# Edits to a helical minibinder against a MarR-family transcriptional regulator

## The starting design and how it sits

The target was a transcriptional regulator of the MarR family from Micrococcales; proteins of this family bind DNA and control gene expression. The sequence used may be one domain of the protein.

Target sequence: MPGYLPLDLTLACSRFARLAARRADVGVSSVTWRVAAAIDQHGELSISAIAALENVTRPTTTTVVQRLEELGLVRRRTDPSDSRSSLVSLTELGSERLTAWRTQVGDEVEGLLAGLDAAERATLADAVDLLDRLLAEADSAPRRIPAAAPTAAGSDEGVPARPRADDR

The binder was a 63-residue minibinder that met the target through two helices joined by a loop.

Starting binder sequence: SNLSIEEKRELIRKARIRFKKAQEYADDVAESPDGKNPPIFEAAADILDDAHYHLDITLLLYA

Predicted complex (target, then binder):
């Protein structure tokens, strides 16, 4: 049903991305691959930064990173700016596995596109091009604080209370 | 949708509670010996991911 384009676009993109990821998600959770993808995009991230970016608590983030480390997909090193924290980065195997997962997502989506004609595919290609430009512009724009603008990610909001392992 | 304001608020409230419970469960698993069992942790992480997605969609529709 036609409606309000900004909402309809957001919902359609969200639902489509969820469908594609769920079809490709084999053997590990979507949270695990999102963490790997965040590390790939940023190069190296602390546990706190990962938790903030993915809106996941520190205990869950720590276990995801430990899982990835046990699989040989990430490594840790001491943060040179804070010797009490570590930075997590992908290994070569981790980059290869993330690429394979992204390829699998692409294969699932290709199956969804199989019934479209050439004009419909061209329309989607144009939409992707527009979305890429909008995202690139948003990434390079100065931060604004209109009445509703959020603060940029990377703070400790992903740790709502400090770890409370001894208080459980 | 023909939902009243009260019905929309109730759906949002339920989605927030579901997300909070899923987060608490994933944290409990992560901090337990069971957190080192990949199928157990991955099941908890999937529940969290579903609750997060459901909350996001509920907010887009009704907030």
């Amino acid at each position: 049903m036609p409606g309000y384009l900004p909402l309809d676009l957001t919902l359609a993109c969200s639902r489509f991305a969820r469908l594609a990821a769920r079809r490709a998600d084999v053997g590990v959770s979507s949270v695990t691959w999102r963490v790997a993808a965040a590390i790939d995009q940023h190069g190296e991230l602390s546990i706190s930064a990962i938790a903030a970016l993915e809106n996941v608590t520190r205990p869950t983030t720590t276990t995801v990173v430990q899982r990835l480390e046990e699989l040989g997909l990430v490594r840790r090193r001491t943060d040179p700016s804070d010797s009490r924290s570590s930075l997590v980065s992908l290994t070569e195997l981790g980059s290869e596995r993330l690429t394979a997962w992204r390829t699998q997502v692409g294969d699932e989506v290709e199956g969804l596109l199989a019934g479209l004609d050439a004009a419909e595919r061209a329309t989607l290609a144009d939409a992707v091009d527009l979305l890429d430009r909008l995202l690139a512009e948003a990434d390079s724009a100065p931060r604004r604080i209109p009445a509703a603008a959020p603060t940029a990610a990377g703070s400790d909001e992903g740790v709502p209370a400090r770890p409370r392992a001894d208080d459980r | 949708s023909n939902l009243s304001i009260e019905e929309k608020r109730e759906l949002i409230r339920k989605a927030r509670i579901r997300f909070k419970k899923a987060q608490e469960y994933a944290d409990d698993v992560a901090e337990s010996p069971d957190g080192k069992n990949p199928p157990i942790f991955e099941a908890a992480a999937d529940i969290l991911d579903d609750a997060h997605y459901h909350l996001d969609i509920t907010l887009l529709l009704y907030a």

Both the complexes and the verdicts on binding were computed, by scoring interfaces that models had generated; nothing was measured.

In the starting model, the binder's helix 1 lay along the target's Thr57, Pro59 and Thr63. Binder Gln23 rested on Thr57, Asp27 hydrogen-bonded to Thr57 and Thr60, Ala30 met Pro59 and Thr63, and Glu31 covered Pro59. Helix 2 crossed a more varied surface. Near its start, Phe41 sat against target Thr60, Thr63 and Val64, while Glu42 bonded with Ser29 and Thr32 and paired with Arg67. In its middle, Asp49 and Asp50 formed salt bridges with a cluster of target arginines: Arg18, Arg22 and Arg34. Towards its end, Tyr53 lay on Arg18, and Ile57 and Leu60 reached a greasy patch around Leu7 and Leu11.

Each round below was compared with the baseline, meaning the best design so far.

## Round 1: aspartate 27 to glutamate, phenylalanine 41 to histidine

Two binder residues changed together. Asp27, on helix 1, hydrogen-bonded to target Thr57 and Thr60 and also touched Pro59. Phe41, on helix 2, packed against Thr60, Thr63 and Val64. Glutamate keeps the acid but lengthens it; histidine keeps a ring but makes it polar.

The pair was predicted to be strongly damaging, and the baseline stayed in place. The modelled complex did not settle reliably, so no new contacts could be read. A longer acid and a more polar ring may both have fitted poorly, but the round cannot separate them.

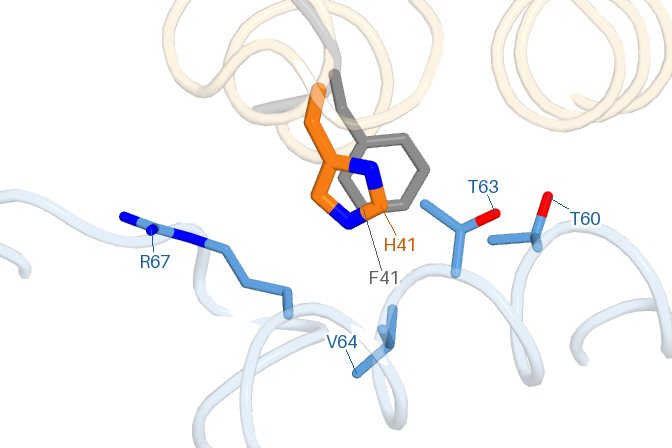
Phenylalanine 41 to histidine, laid onto the earlier design's pose, with the old side chain in gray, the new one in orange and target residues Thr60, Thr63, Val64 and Arg67 in blue. Each close-up shows one of several predicted models, with close polar atoms joined by dashes; the text counts only contacts that most of the models share.

## Round 2: glutamine 23 to glutamate, phenylalanine 41 to isoleucine

Binder Gln23, on helix 1, rested on target Thr57, and Phe41 again filled the space beside Thr60, Thr63 and Val64. The edits gave position 23 a negative charge and replaced the aromatic ring at 41 with a smaller, branched nonpolar chain.

This design underperformed the baseline by a wide margin in silico and was not carried forward. Its interface could not be modelled with confidence. Isoleucine is nonpolar, so if position 41 contributed to the loss, the missing ring is a likelier cause than polarity; the charge at 23 remains an equally open explanation.

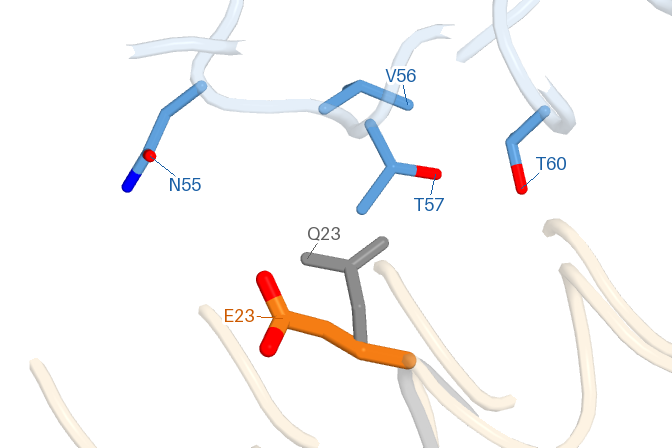
Glutamine 23 to glutamate, laid onto the earlier design's pose, near target residues Asn55, Val56, Thr57 and Thr60.

## Round 3: proline 38 to glycine, leucine 60 to serine

Binder Pro38, at the beginning of helix 2, lay against target Arg67. Leu60, near the other end of that helix, packed on Leu7, Thr10 and Leu11. Glycine removes a rigid side chain, and serine swaps a nonpolar one for a small polar one.

The predicted effect was strongly negative, leaving the baseline unchanged. No dependable arrangement emerged from which to read replacements for the lost contacts. Serine offers little nonpolar surface to the two target leucines, which may have contributed, though the glycine could also have done harm.

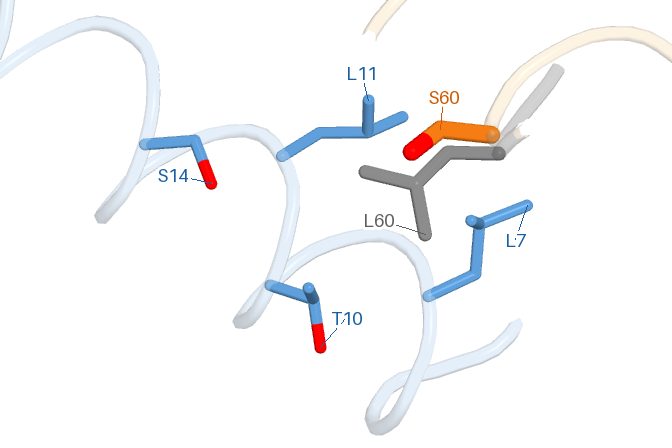
Leucine 60 to serine, laid onto the earlier design's pose, near target residues Leu7, Thr10, Leu11 and Ser14.

## Round 4: glutamine 23 to tyrosine, leucine 60 to phenylalanine

The same two regions of the target were involved: Thr57 beneath binder Gln23, and Leu7, Thr10 and Leu11 around binder Leu60. Both edits introduced larger, aromatic side chains.

The combination was predicted to diminish binding greatly, and the baseline held. Again the model gave no trustworthy placement. Phenylalanine is nonpolar like leucine, so a problem at position 60 would more likely concern size than polarity. Added bulk at 23 could equally be responsible.

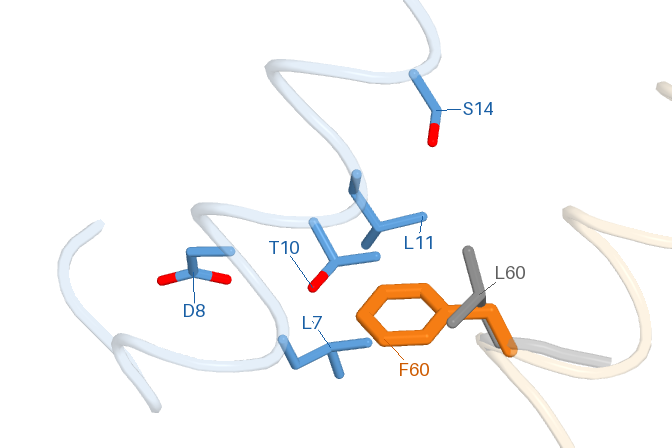
Leucine 60 to phenylalanine, laid onto the earlier design's pose, near target residues Leu7, Asp8, Thr10, Leu11 and Ser14.

## Round 5: glutamate 31 to leucine

Binder Glu31, late in helix 1, touched only Pro59 of the target. The edit replaced its charged side chain with a nonpolar one.

The edit was predicted to be tolerated, with essentially no change, so the baseline was kept. Leu31 still covered Pro59. Elsewhere, binder Asp46 gained a salt bridge with target Arg22, while the backbone of Ala30 lost its hydrogen bond to Thr63. Since Pro59 is nonpolar, it probably asks little of its neighbour beyond simple contact.

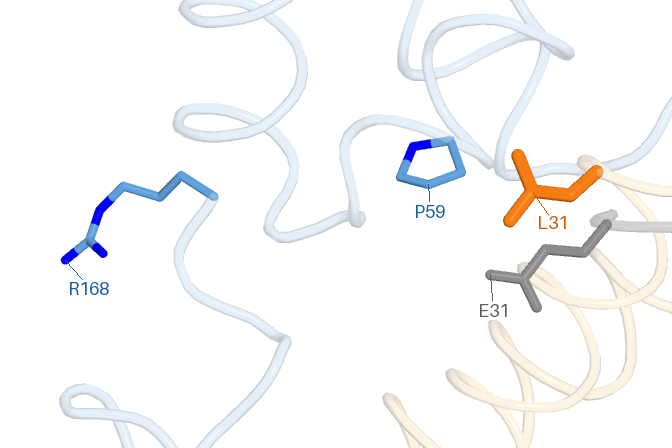
Glutamate 31 to leucine, near target residues Pro59 and Arg168.

## Round 6: arginine 16 to lysine, histidine 52 to glutamine

Binder Arg16, on helix 1, had no steady contact with the target. His52, on helix 2, hydrogen-bonded to target Asn55 and packed against it. The first edit preserved a positive charge; the second exchanged a ring for a flexible amide.

The pair outperformed the baseline in silico by a clear margin, and both edits were carried forward. Lys16 still made no steady contact. Gln52 formed hydrogen bonds to target Arg34 and to the backbone of Glu54 and Asn55, while Phe41 lost its contact with Thr60. The broader polar bonding at 52 is a plausible source of the gain, but the edits were not tested apart.

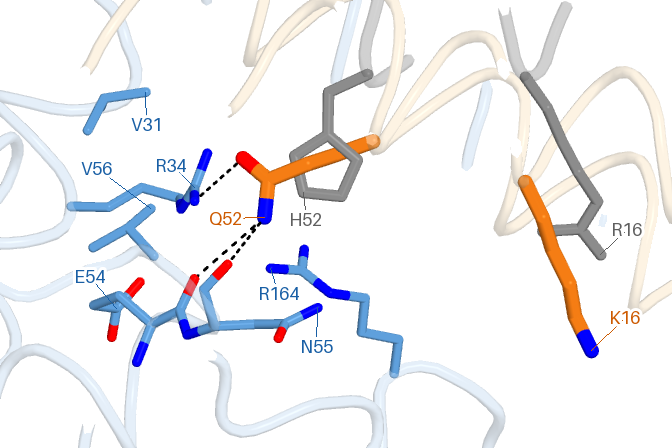
Histidine 52 to glutamine and arginine 16 to lysine, near target residues Val31, Arg34, Glu54, Asn55, Val56 and Arg164.

## Round 7: tyrosine 53 to lysine

Binder Tyr53, on helix 2, lay against target Arg18. The edit removed its aromatic ring and supplied a flexible, positively charged chain.

On its own, this edit was predicted to be severely damaging, and the baseline did not move. The interface lost its definition in the model. Lysine lacks the ring that covered Arg18 and brings a like charge towards it, a likely reason for the result.

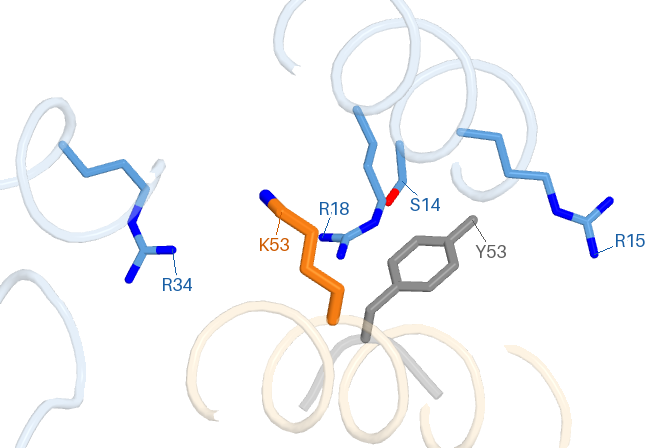
Tyrosine 53 to lysine, near target residues Ser14, Arg15, Arg18 and Arg34.

## Round 8: glutamine 23 to threonine, tyrosine 53 to glutamine

In the baseline, binder Gln23 both packed on target Thr57 and hydrogen-bonded to it, while Tyr53 packed on Arg18. Threonine is shorter than glutamine, and glutamine at 53 is polar and uncharged, without a ring.

The predicted effect was negative and large; neither edit was adopted. No contacts could be assigned with confidence. Loss of the ring at 53 would fit both this result and the lysine round, although the shortened side chain at 23 may have contributed.

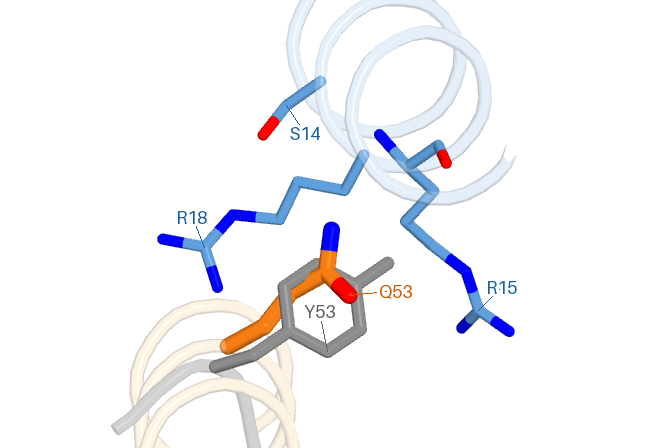
Tyrosine 53 to glutamine, near target residues Ser14, Arg15 and Arg18.

## Round 9: aspartate 27 to valine, aspartate 46 to tryptophan

Binder Asp27 bonded with target Thr57 and Thr60 and touched Pro59. Asp46, on helix 2, formed a salt bridge with Arg22 and packed on Ser29. Both edits removed a negative charge, one for a compact nonpolar chain and the other for a very large aromatic one.

This version fell far short of the baseline in the predictions and was set aside. The model offered no firm pose. Losing two acids that served polar or positively charged partners is a reasonable explanation, with the bulk of tryptophan a possible further burden.

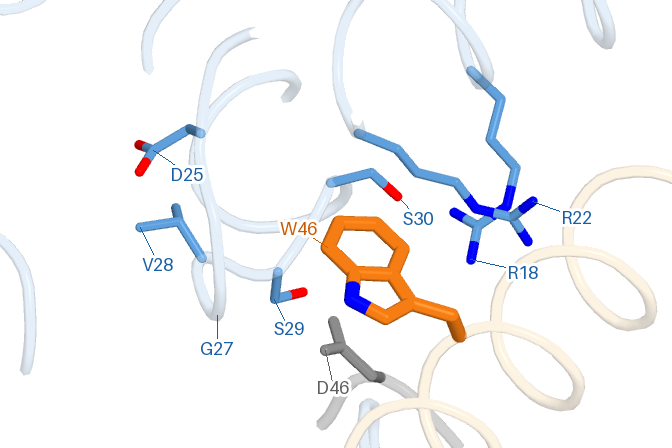
Aspartate 46 to tryptophan, near target residues Arg18, Arg22, Asp25, Gly27, Val28, Ser29 and Ser30.

## Round 10: aspartate 27 to asparagine, glutamate 42 to valine

Asp27 had the same threonine and proline contacts as before. Binder Glu42, near the start of helix 2, packed on target Val28 and hydrogen-bonded to Ser29, including its backbone, and to Thr32. Asparagine is close to aspartate in size but uncharged; valine cannot make side-chain hydrogen bonds.

The two edits were predicted to be highly damaging together, so the baseline remained. Their contacts could not be resolved. Valine's inability to replace the polar bonds at 42 is one likely factor, but the lost charge at 27 cannot be excluded.

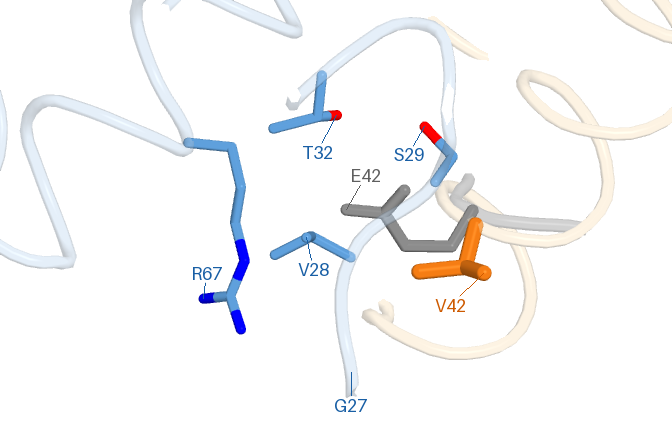
Glutamate 42 to valine, laid onto the earlier design's pose, near target residues Gly27, Val28, Ser29, Thr32 and Arg67.

## Round 11: glutamate 42 to methionine

Here position 42 changed alone. The baseline's Glu42 packed on target Val28 and hydrogen-bonded to Ser29 and Thr32. Methionine is similar in length but nonpolar.

The edit was predicted to diminish binding sharply, and the baseline was retained. No settled interface was found. With length largely preserved, the loss of charge and hydrogen-bonding ability is the likelier reason.

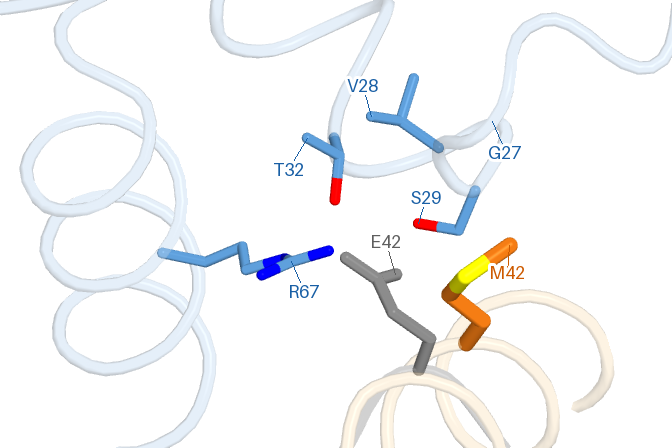
Glutamate 42 to methionine, near target residues Gly27, Val28, Ser29, Thr32 and Arg67.

## Round 12: leucine 61 to valine

Binder Leu61, near the end of helix 2, only grazed target Leu11. Valine is a slightly smaller nonpolar side chain.

The predicted effect was neutral, and the baseline was kept. Val61 packed on Leu11, and Phe41 regained contact with Thr60, yet neither change produced a predicted benefit. Both side chains are nonpolar, which probably explains why the exchange was tolerated.

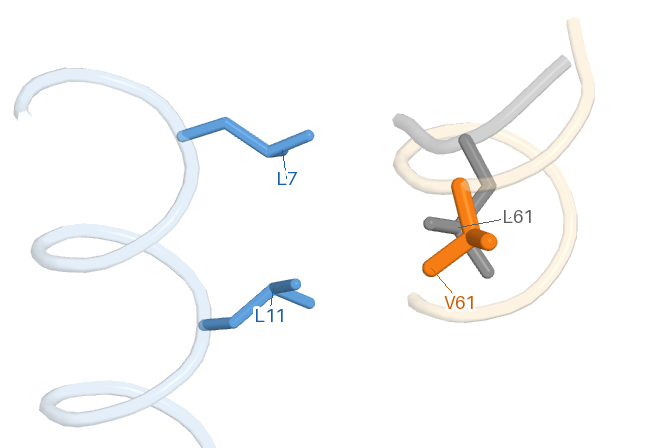
Leucine 61 to valine, near target residues Leu7 and Leu11.

## Round 13: leucine 48 to isoleucine, aspartate 49 to glutamate

Binder Leu48 made only marginal contact with target Val56 and Thr60. Its neighbour Asp49 formed salt bridges with Arg18, Arg22 and Arg34 and packed on Val31. Isoleucine moves the branching of the side chain; glutamate keeps the charge on a longer one.

Together they underperformed the baseline severely in silico and were dropped. The modelled interface was too uncertain to interpret. Because glutamate retains the charge, its extra length is a possible cause, but the change at 48 was never separated from it.

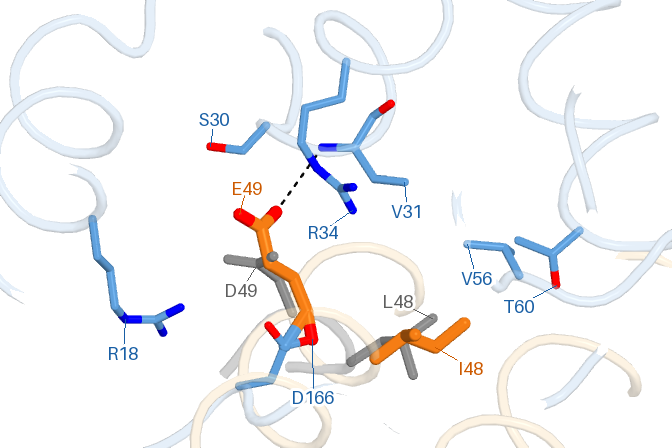
Aspartate 49 to glutamate and leucine 48 to isoleucine, near target residues Arg18, Ser30, Val31, Arg34, Val56, Thr60 and Asp166.

## Round 14: phenylalanine 41 to asparagine

This round changed position 41 alone. Binder Phe41 packed on target Thr63 and Val64 in the baseline. Asparagine is smaller and polar.

The edit was predicted to be damaging, plainly though not catastrophically, and the baseline stood. Asn41 kept contact with Thr63 but lost Val64; the whole pose shifted, and Glu42 came to pack on Arg67. The smaller, polar side chain probably supplied too little nonpolar surface.

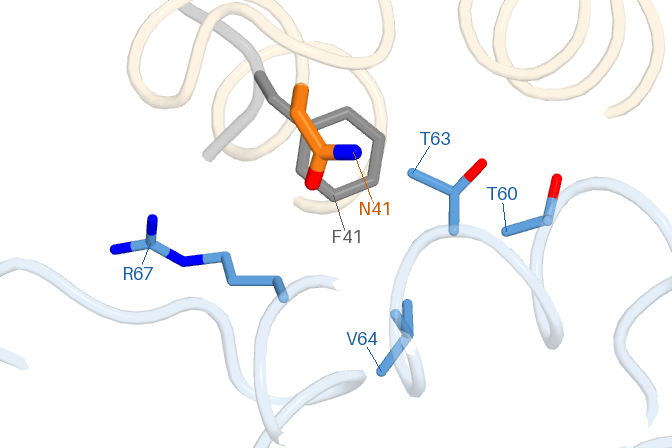
Phenylalanine 41 to asparagine, near target residues Thr60, Thr63, Val64 and Arg67.

## Round 15: alanine 45 to leucine

Binder Ala45, on helix 2, touched target Val31 with its small side chain. Leucine extends the nonpolar surface at that position.

This single edit was predicted to boost binding by a large margin, and it joined the baseline. Leu45 packed on Ser29, Val31 and Val64. The backbone of Asp27 also gained a hydrogen bond to Thr60, and Phe41 made contact with Arg67. Greater nonpolar contact with the two valines is the most direct explanation.

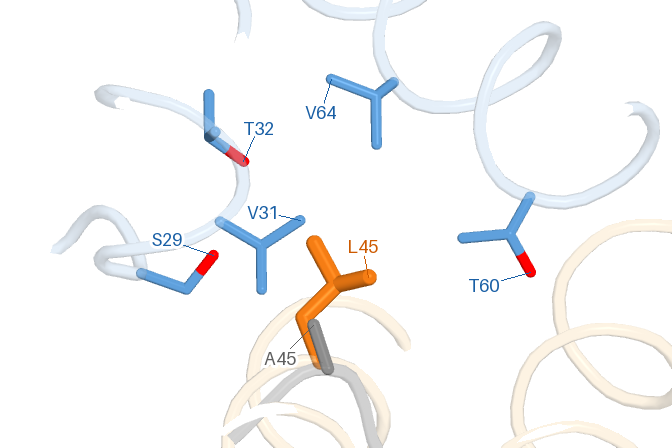
Alanine 45 to leucine, near target residues Ser29, Val31, Thr32, Thr60 and Val64.

## Round 16: glycine 35 to alanine, glutamate 42 to asparagine

Binder Gly35, in the loop, brushed target Thr63 and Arg67. Glu42 now packed on Val28, hydrogen-bonded to Ser29 and its backbone, and formed a salt bridge with Arg67. Alanine adds a small side chain to the loop; asparagine is shorter than glutamate and uncharged, but still polar.

The pair was predicted to be advantageous, clearly ahead of the baseline, and both edits were carried forward. Ala35 made the same faint contacts as glycine. Asn42 kept Val28 and bonded to the backbone of Gly27, giving up the Ser29 bonds and the Arg67 salt bridge. The contacts do not explain why this exchange scored as a gain, nor which edit brought it.

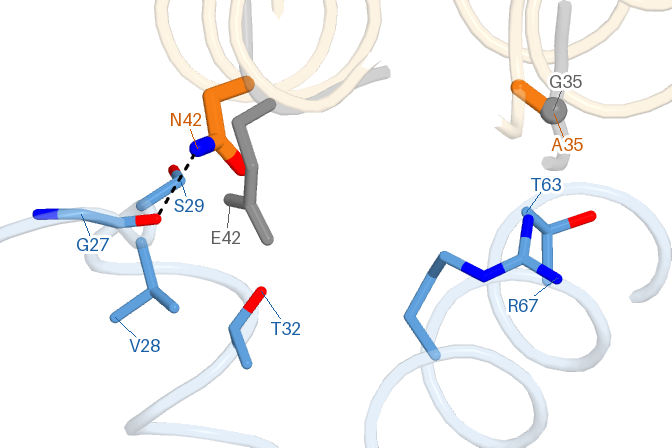
Glutamate 42 to asparagine and glycine 35 to alanine, near target residues Gly27, Val28, Ser29, Thr32, Thr63 and Arg67.

## Round 17: aspartate 49 to histidine

Binder Asp49 held salt bridges with target Arg18, Arg22 and Arg34 and packed on Val31. Histidine replaces the acid with a polar ring.

The predicted effect was plainly negative, and the edit was not carried forward. His49 hydrogen-bonded to Arg18 and Ser30 and packed on Arg18 and Val31, while Asn42 lost its contact with Val28. Without a negative charge, histidine could not reproduce the three salt bridges, the probable reason for the decline.

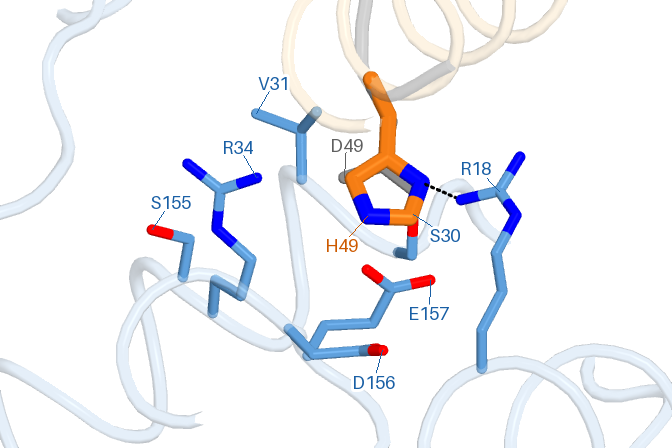
Aspartate 49 to histidine, near target residues Arg18, Ser30, Val31, Arg34, Ser155, Asp156 and Glu157.

## The best design

The best-ranked design was the baseline from round 16. It differed from the start by arginine 16 to lysine, glycine 35 to alanine, glutamate 42 to asparagine, alanine 45 to leucine and histidine 52 to glutamine. It was predicted to outperform the starting design by a large margin, with a confidently modelled interface.

Best binder sequence: SNLSIEEKRELIRKAKIRFKKAQEYADDVAESPDAKNPPIFNAALDILDDAQYHLDITLLLYA

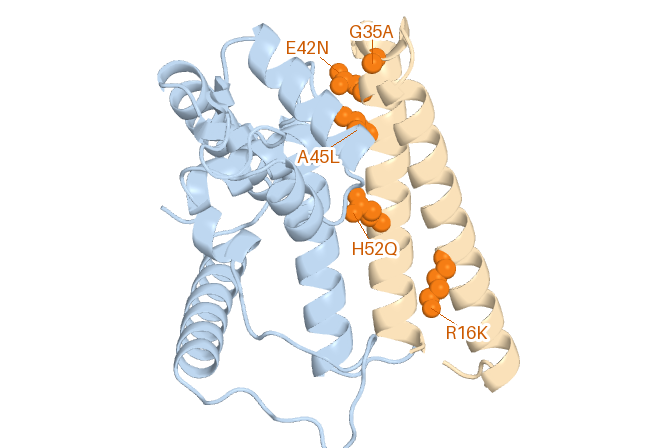
The whole final complex, with the target in pale blue, the binder in pale orange and the side chains that differ from the start shown as orange spheres.

## What this target wants from a binder

The predictions favor a second helix that alternates nonpolar and acidic contacts. Leucine at 45 has the clearest support, reaching target Val31 and Val64. Phenylalanine at 41 suits the neighbouring Thr63 and Val64: asparagine alone was worse, and histidine and isoleucine appeared only in failing pairs. Leucine at 60 fits the patch around Leu7 and Leu11, though serine and phenylalanine there were never tested alone.

The arginine cluster favors aspartate at 49. Histidine alone was worse, and glutamate failed alongside another edit, so charge seems necessary while the best length is less certain. Asp50 also pairs with Arg18 and Arg22 but was never varied. Tyrosine at 53 appears important beside Arg18; lysine was strongly unfavorable there, and glutamine failed in a pair.

Position 42 should remain polar near the loop at Gly27 to Ser29. Methionine alone was very unfavorable and valine failed in a pair, whereas asparagine belonged to an improved one. Glutamine at 52 is promising for its bonds to Arg34 and the nearby backbone, with its separate effect unproven.

On helix 1, the predictions favor keeping Asp27 and Gln23, since every round that altered either one failed, always with a second edit present. Positions 31 and 61 look more forgiving: leucine and valine, respectively, changed little. The main things to avoid are nonpolar replacements at 42, loss of the ring at 53, loss of the acid at 49 and a small polar side chain at 41.